The target is an HK97 gp10 family phage protein from Streptosporangiales.

Target sequence: MAGRSRNNTDDLRRLIRDVGKLPDEVRKELRPALRTVGRKAQDLARVNAAWSTRIPQAIRLSVSFAKRRPGVSVFVDRRRAEHGRALENLGRPGFFRHPVPNTGARGRLGRLAPNARIWVRQPARPFLFPAAESVREEMDTEIGRAVDAAARTLGFV

Starting minibinder: DKEEIRIPIYSFKEIKDKLMKLFSEFAKKIKSKKLQELILKLMEKNLEFLFVDGDDDDDDDDDDDGEVKEAREEVVEEAEKALDKLEE

Backbone model:
């Protein structure tokens, strides 16, 4: 009976203030965990793209709490590796086709009509999608751990 | 210009649900149902501030700005006032 109301009120005030810290503490726990696992995906994507001299250095990691694009992703800086989209082929092995840029314009009197472009096949070399897939289970595990850690820091067990 | 090649590893859509599940288990330890509801509403309101407004495609510091910090303080202050009324 004696400790019933007074201790509960002080504890509840502290809890209210601790809940007010929630966004900060959750982001504080999540960000390093997400970067650690995301960097593994970034590194693997760079290995998968080692056949290229430009693509590995264009692979970047994003960890974002922005409302427009929340989450973790790997991407290619478009300005450094313009060919990466076609070579990724939506993560699928196989071939893709592209026109040869100068065959219709090469000095054959322009007679290779614009619609008679020569197409070549080039093997697909996916690098981002397999890397992202390889870490998704670990990412989910680390997020669970980080959420639990934030809850413990705030005293929610 | 064409969009960047971007492959998502994880979306934060379900993080709020994971946190609210944990908080619901914690809140069950609160004996007063009115206080339990107060704390759960407060938690839900504060989770709305987990994500920030902003433009970025890259890694950034998602710190709150002054208007968001004021709004967060107001949410906490209103909860403290509600607690005081419950204790009258």
């Amino acid at each position: 009976m004696a400790g019933r109301s007074r201790n509960n009120t002080d504890d509840l005030r502290r809890l209210i203030r601790d809940v007010g810290k929630l966004p900060d503490e959750v982001r504080k726990e999540l960000r390093p965990a997400l970067r650690t696992v995301g960097r593994k995906a970034q590194d693997l994507a760079r290995v998968n793209a080692a056949w290229s001299t430009r693509i590995p250095q264009a692979i970047r990691l994003s960890v974002s709490f922005a409302k427009r694009r929340p989450g973790v992703s790997v991407f290619v800086d478009r300005r450094r590796a313009e060919h990466g989209r076609a070579l990724e082929n939506l993560g699928r092995p196989g071939f893709f086709r592209h026109p040869v840029p100068n065959t219709g314009a090469r000095g054959r009197l322009g007679r290779l009509a614009p619609n008679a472009r020569i197409w070549v096949r080039q093997p697909a070399r996916p690098f981002l999608f397999p890397a992202a897939e390889s870490v998704r289970e670990e990412m989910d595990t680390e997020i669970g751990r980080a959420v639990d850690a934030a809850a413990r820091t705030l005293g929610f067990v | 210009d064409k969009e960047e090649i971007r492959i998502p590893i994880y979306s934060f859509k379900e993080i709020k649900d994971k946190l609210m599940k944990l908080f619901s288990e914690f809140a069950k330890k609160i004996k007063s149902k009115k206080l339990q509801e107060l704390i759960l509403k407060l938690m839900e309101k504060n989770l709305e501030f987990l994500f920030v407004d902003g433009d970025d495609d890259d890694d950034d510091d998602d710190d709150d700005d002054g208007e968001v910090k004021e709004a967060r303080e107001e949410v906490v202050e209103e909860a403290e006032k509600a607690l005081d009324k419950l204790e009258e």

Nothing here was measured: all structures and binding outcomes are computed predictions.

Q: For the Y10A+F26I+L50F+R72E variant, which way does binding move against the incumbent, initially the starting design?

A: Predicted binding moves downward. Binder R72, in helix 3, pairs with target D24, hydrogen-bonds to G20 and rests against P23. Glutamate trades all three for a salt bridge to target R27, plausibly a poor exchange. Binder F50 reaches target L30, while binder A10 loses target I143.

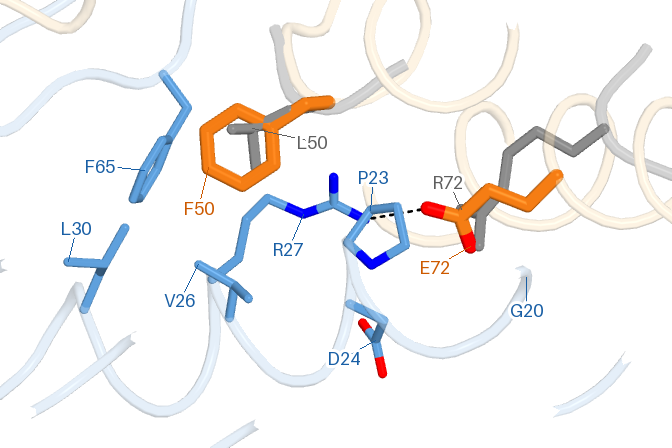
L50F and R72E, old side chains gray and new ones orange, with target residues including D24, R27 and L30 in blue. Dashes in these pictures mark polar contacts in a single prediction; the discussion ignores those that don't recur across predictions.

Q: Imagine a binder differing from the incumbent only by E3Y+I5E+P8R+D59E. How would its affinity compare?

A: Its modelled affinity is lower. In the binder's strand, E5 gains a salt bridge to target R85 but gives up isoleucine's packing against L128 and backbone bond to V76, suggesting that charge suits this site poorly. Binder E59 also loses the salt bridge to target R35.

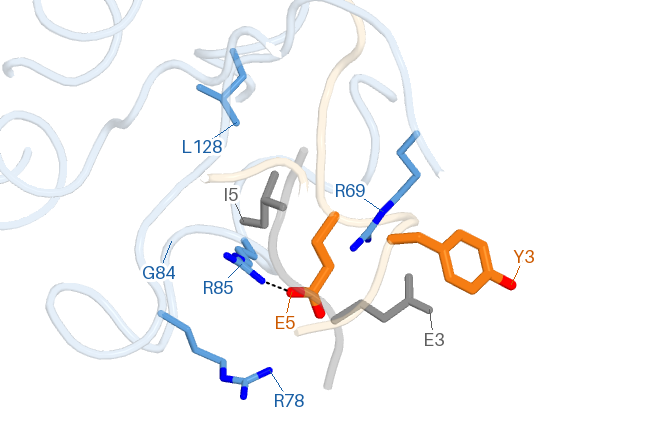
I5E and E3Y, with target R69, R78, R85 and L128.

Q: What is the verdict on E3N+L35M+L42R+D62W?

A: Detrimental, by prediction. Binder L42 in helix 2 covers target I16 and V19, a nonpolar patch that arginine scarcely reaches. In the binder's acidic loop, W62 loses aspartate's hold on target R31 and F65. Either loss could outweigh binder N3's new backbone bond to target R78.

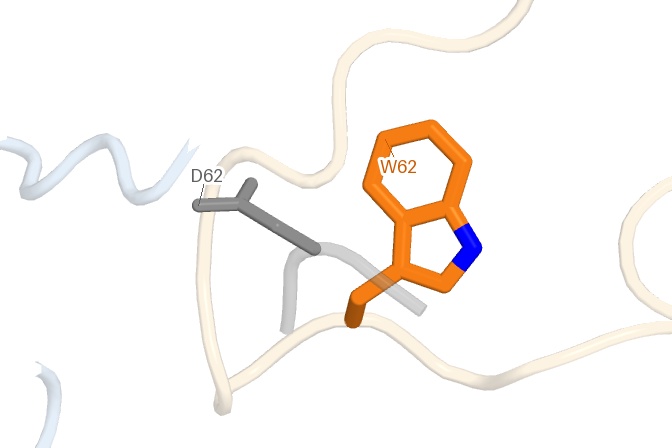
D62W, with the old binder laid onto the new pose and no target residue near enough to draw.

Q: Is the R6Q+I7V+F49L+E87K variant worse at binding than the incumbent?

A: Yes, it is predicted to be far worse. Binder Q6 loses arginine's hydrogen bond to target S73, and the shorter binder V7 no longer reaches target A132. The backbone bond between binder I5 and target V76 also disappears, so loosened strand pairing is a likely cause.

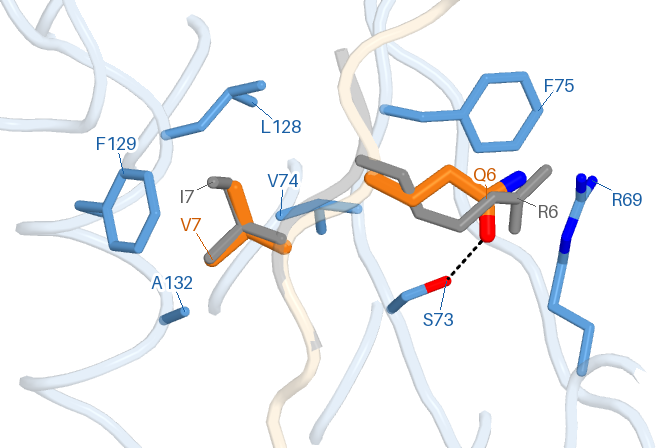
I7V and R6Q, with target S73, F75, F129 and A132.

Q: Does I5Q+I9V+Y10W+I15Y improve or worsen binding?

A: It greatly worsens computed binding. The binder's larger W10 and Y15 reach more nonpolar surface, including target L34 and L30. However, polar Q5 on the binder loses the backbone bond to target V76, and binder V9 loses target V135 and M139. Added bulk apparently cannot make up for a poorly seated strand.

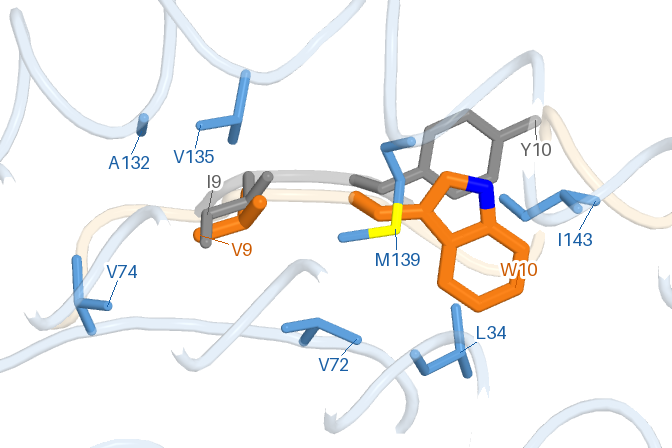
I9V and Y10W, with target L34, V72, V135 and M139.

Q: Does E3V+E4L+L22Q+L47V favour or disfavour binding?

A: It favours predicted binding and becomes the incumbent. Where binder E4 lay against target F75, L4 bonds to the backbone of target V76 and nestles against R78 and R85, while binder V3 takes over F75. In helix 1, binder Q22 adds a hydrogen bond to target D148. Nonpolar residues may seat the strand's start better, though no swap is tested alone.

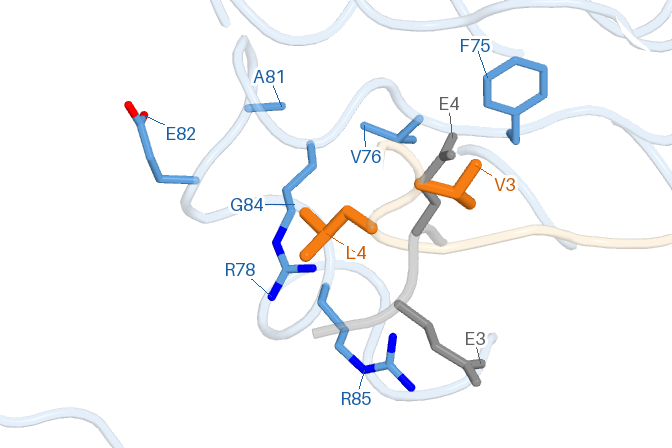
E4L and E3V, with target F75, V76, R78 and R85.

Q: In which direction, if any, does F26L+I39L+F51L+D55K move binding?

A: Downward, in the prediction. Binder F26 in helix 1 spans target L15 and F156, whereas leucine keeps only F156. Binder L51 gains target F65 and P70, but binder F12 loses target S64 and F65. Reduced aromatic packing may explain the decline.

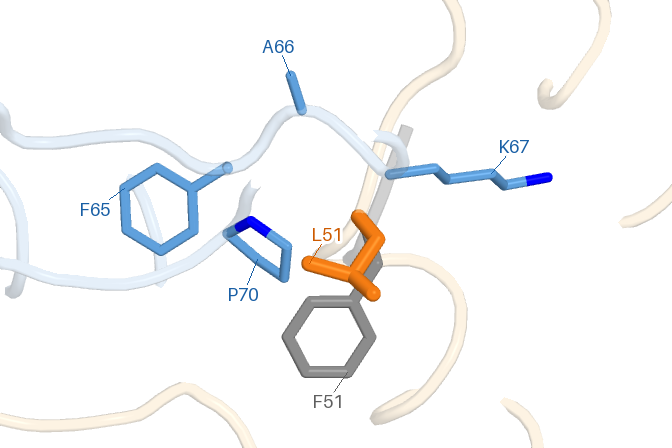
F51L, with target F65, A66, K67 and P70.

Q: Suppose the incumbent carries Q22V+L42F+G54N+A79Y. How does its affinity compare?

A: Expected affinity is much lower. Valine at binder position 22 cannot keep glutamine's hydrogen bond to target D148. In helix 3, binder A79 fits against target I16, but tyrosine finds no lasting contact, perhaps because it is too large for the site.

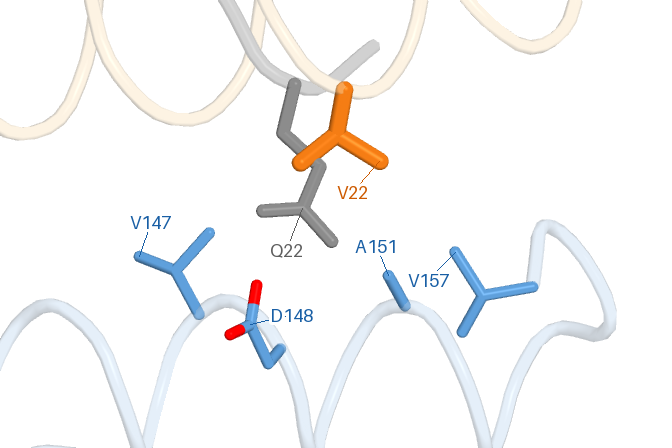
Q22V, with target V147, D148, A151 and V157.

Q: How should D1E+I5L+Y10A+D59E be judged?

A: As beneficial to predicted binding, so all four swaps enter the incumbent. Binder L5 stays nonpolar and preserves the backbone bond to target V76 and packing with L128. Binder A10 sheds tyrosine's contacts with target M139, D140 and I143 but keeps the backbone bond to V72. Nearby, binder F12 gains target L30 and V63. That closer fit may help, though the contacts single out no swap.

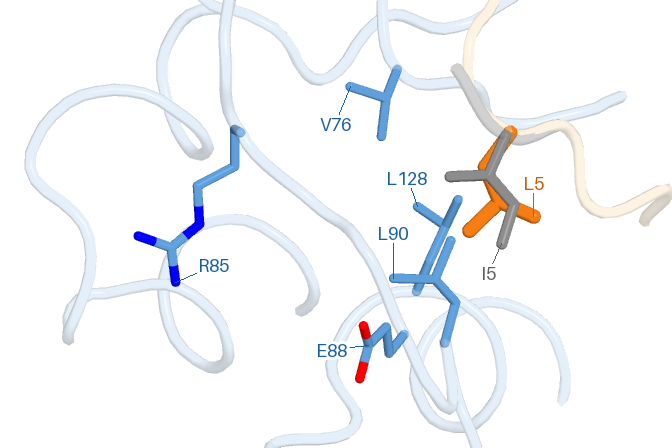
I5L, with target V76, E88 and L128.

Q: Does the F12E+Q22R+N46S+R72E variant bind less well than the incumbent?

A: Yes, far less well as modelled. Binder F12, in the loop after the strand, fills a pocket lined by target L30, L34, V63, F65 and I143. Glutamate touches only target P70. Emptying this greasy pocket probably costs most, though binder E72 also loses the salt bridge to target D24. Pairing binder R22 with target D148 does not rescue the variant.

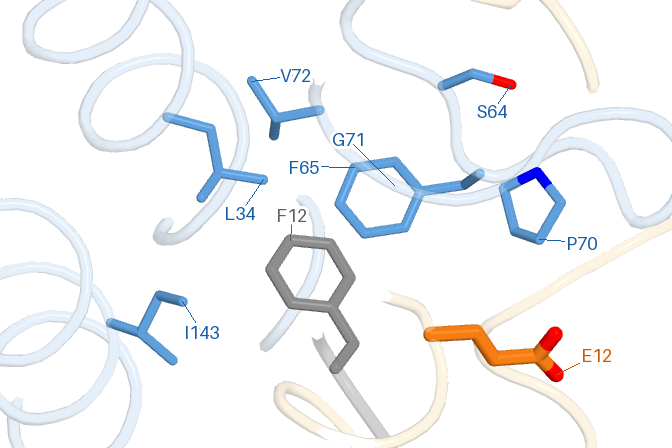
F12E, with target L34, F65, P70 and I143.

Q: Is binding improved or worsened by I7L+L19Y+V76M+E80Y?

A: It is predicted to be sharply worsened. Binder L7 keeps the backbone bond to target V74 but loses A132, as valine did, suggesting that isoleucine's shape matters. In helix 3, binder Y80 replaces a salt bridge to target R17 with packing against R13 and I16, another possible cost.

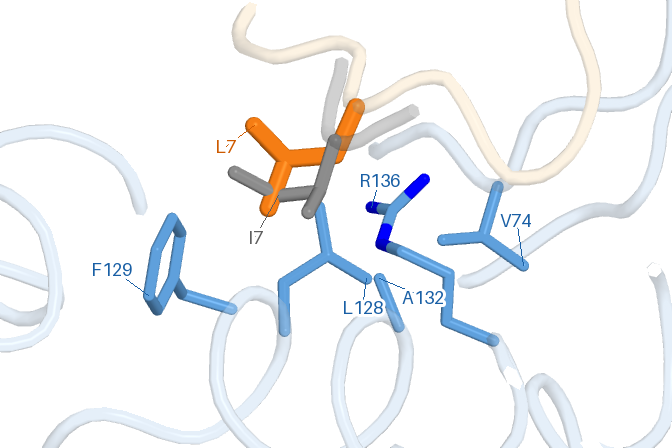
I7L, with target V74, L128, F129 and A132.

Q: Would V3D+L4A+L50F+E80D favour binding or work against it?

A: It strongly disfavours computed binding, and the pose shifts. Binder D3 leaves target F75, binder A4 loses the backbone bond to target V76, and the shorter binder D80 no longer reaches target R17. Binder F50 again gains target L30, but the losses on the strand and helix 3 seem to dominate.

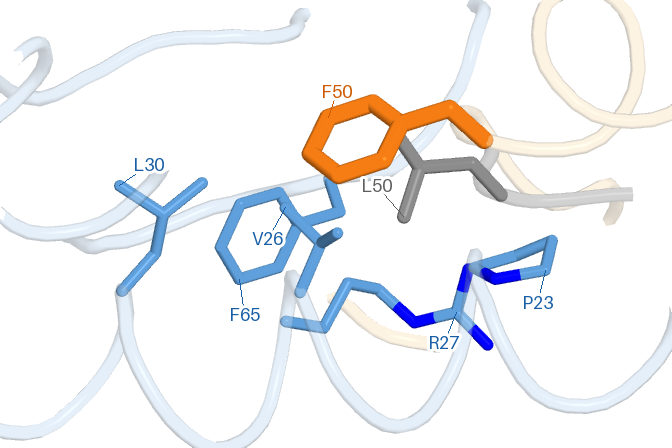
L50F, with target V26, R27, L30 and F65.

Q: Which way does binding go for the F26L+N46W+D53E+D60Q variant?

A: Predicted binding falls steeply. In helix 2, binder N46 touches only target V19, while tryptophan extends to G20 and P23. Binder L26 again loses target L15, the pose shifts, and binder F12 loses target L30 and L34. The bulky ring may push the binder out of place, although its role is not isolated.

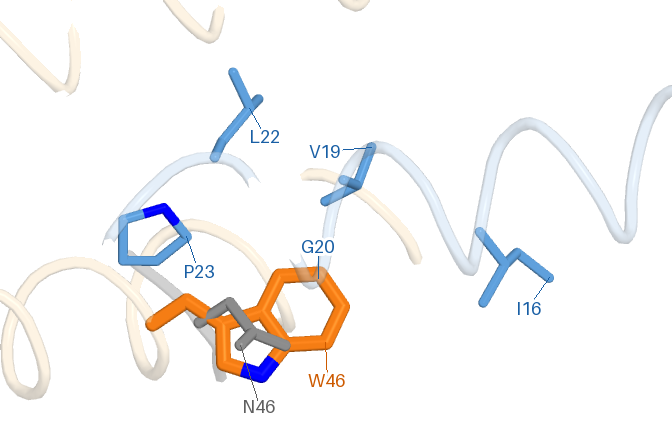
N46W, with target V19, G20 and P23.

Q: Picture the incumbent with L4H+I7Q+I9W+K13I. Where would its affinity stand?

A: Lower, according to the prediction. The binder's strand loses its backbone bonds to target V72, V74 and V76. Polar Q7 on the binder retains only target A132, and binder W9 covers fewer target residues than isoleucine did. These side chains appear to fit too poorly to keep the strands paired.

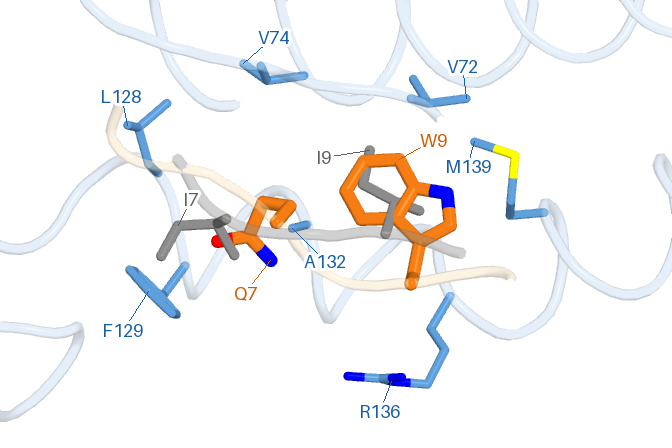
I9W and I7Q, with target V72, V74, A132 and M139.

Q: What is the verdict on K29M+V52I+A79G+E87K?

A: Highly detrimental to modelled binding. Binder G79 lacks the methyl group that met target I16, and glycine may also destabilise helix 3. Binder K87 loses glutamate's hydrogen bond to target T9. In the loop, binder I52 keeps the backbone bonds to target F65 and K67 and adds R27, so the helix swaps are the likelier cause.

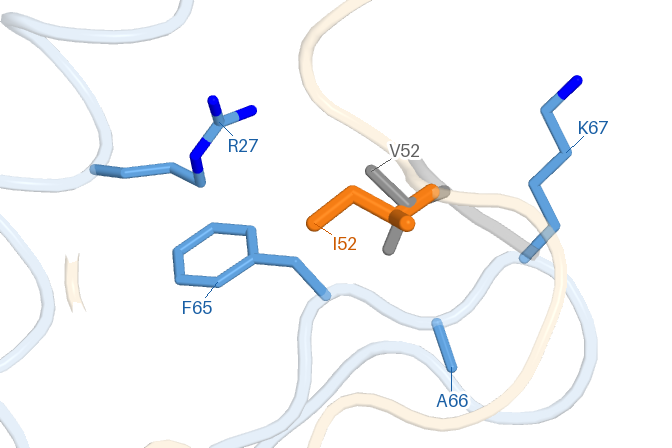
V52I, with target R27, F65, A66 and K67.

The best design overall carries D1E+E3V+E4L+I5L+Y10A+L22Q+L47V+D59E. It is predicted to bind far better than the start, with a confidently modelled interface.

Final sequence: EKVLLRIPIASFKEIKDKLMKQFSEFAKKIKSKKLQELILKLMEKNVEFLFVDGDDDDEDDDDDDGEVKEAREEVVEEAEKALDKLEE

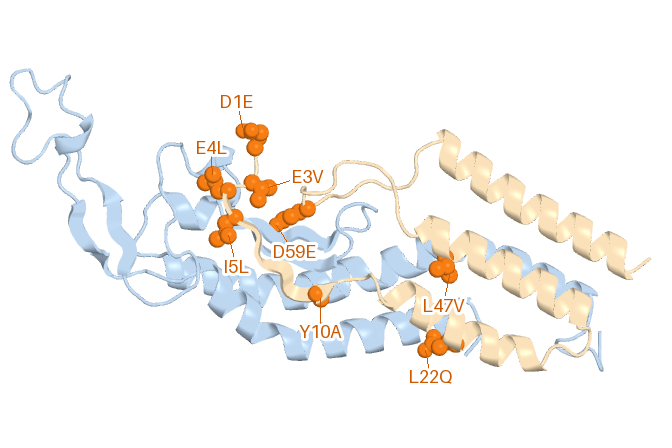
The final complex, target pale blue and binder pale orange, with side chains that differ from the start as orange spheres.

The predictions favour a binder strand whose backbone pairs with target V72, V74 and V76, supported by aliphatic side chains: valine at binder position 3, leucine at 4 and 5, and isoleucine at 7 and 9. Alanine can suffice at 10, while phenylalanine at 12 fills the target's nonpolar pocket.

Along the helices, they favour binder F26 and L42 against target L15, I16 and V19, and a small alanine at binder position 79. Polar partners complete the interface: binder Q22, R72 and E80 meet target D148, D24 and R17, respectively.

Since swaps always come in groups, the things to avoid are inferences: polar residues at binder positions 5, 7 and 12, reshaping the strand's I7 or I9, reversing the charge at 72, losing the salt bridge at 80, glycine at 79, and bulky rings at 46 or 79.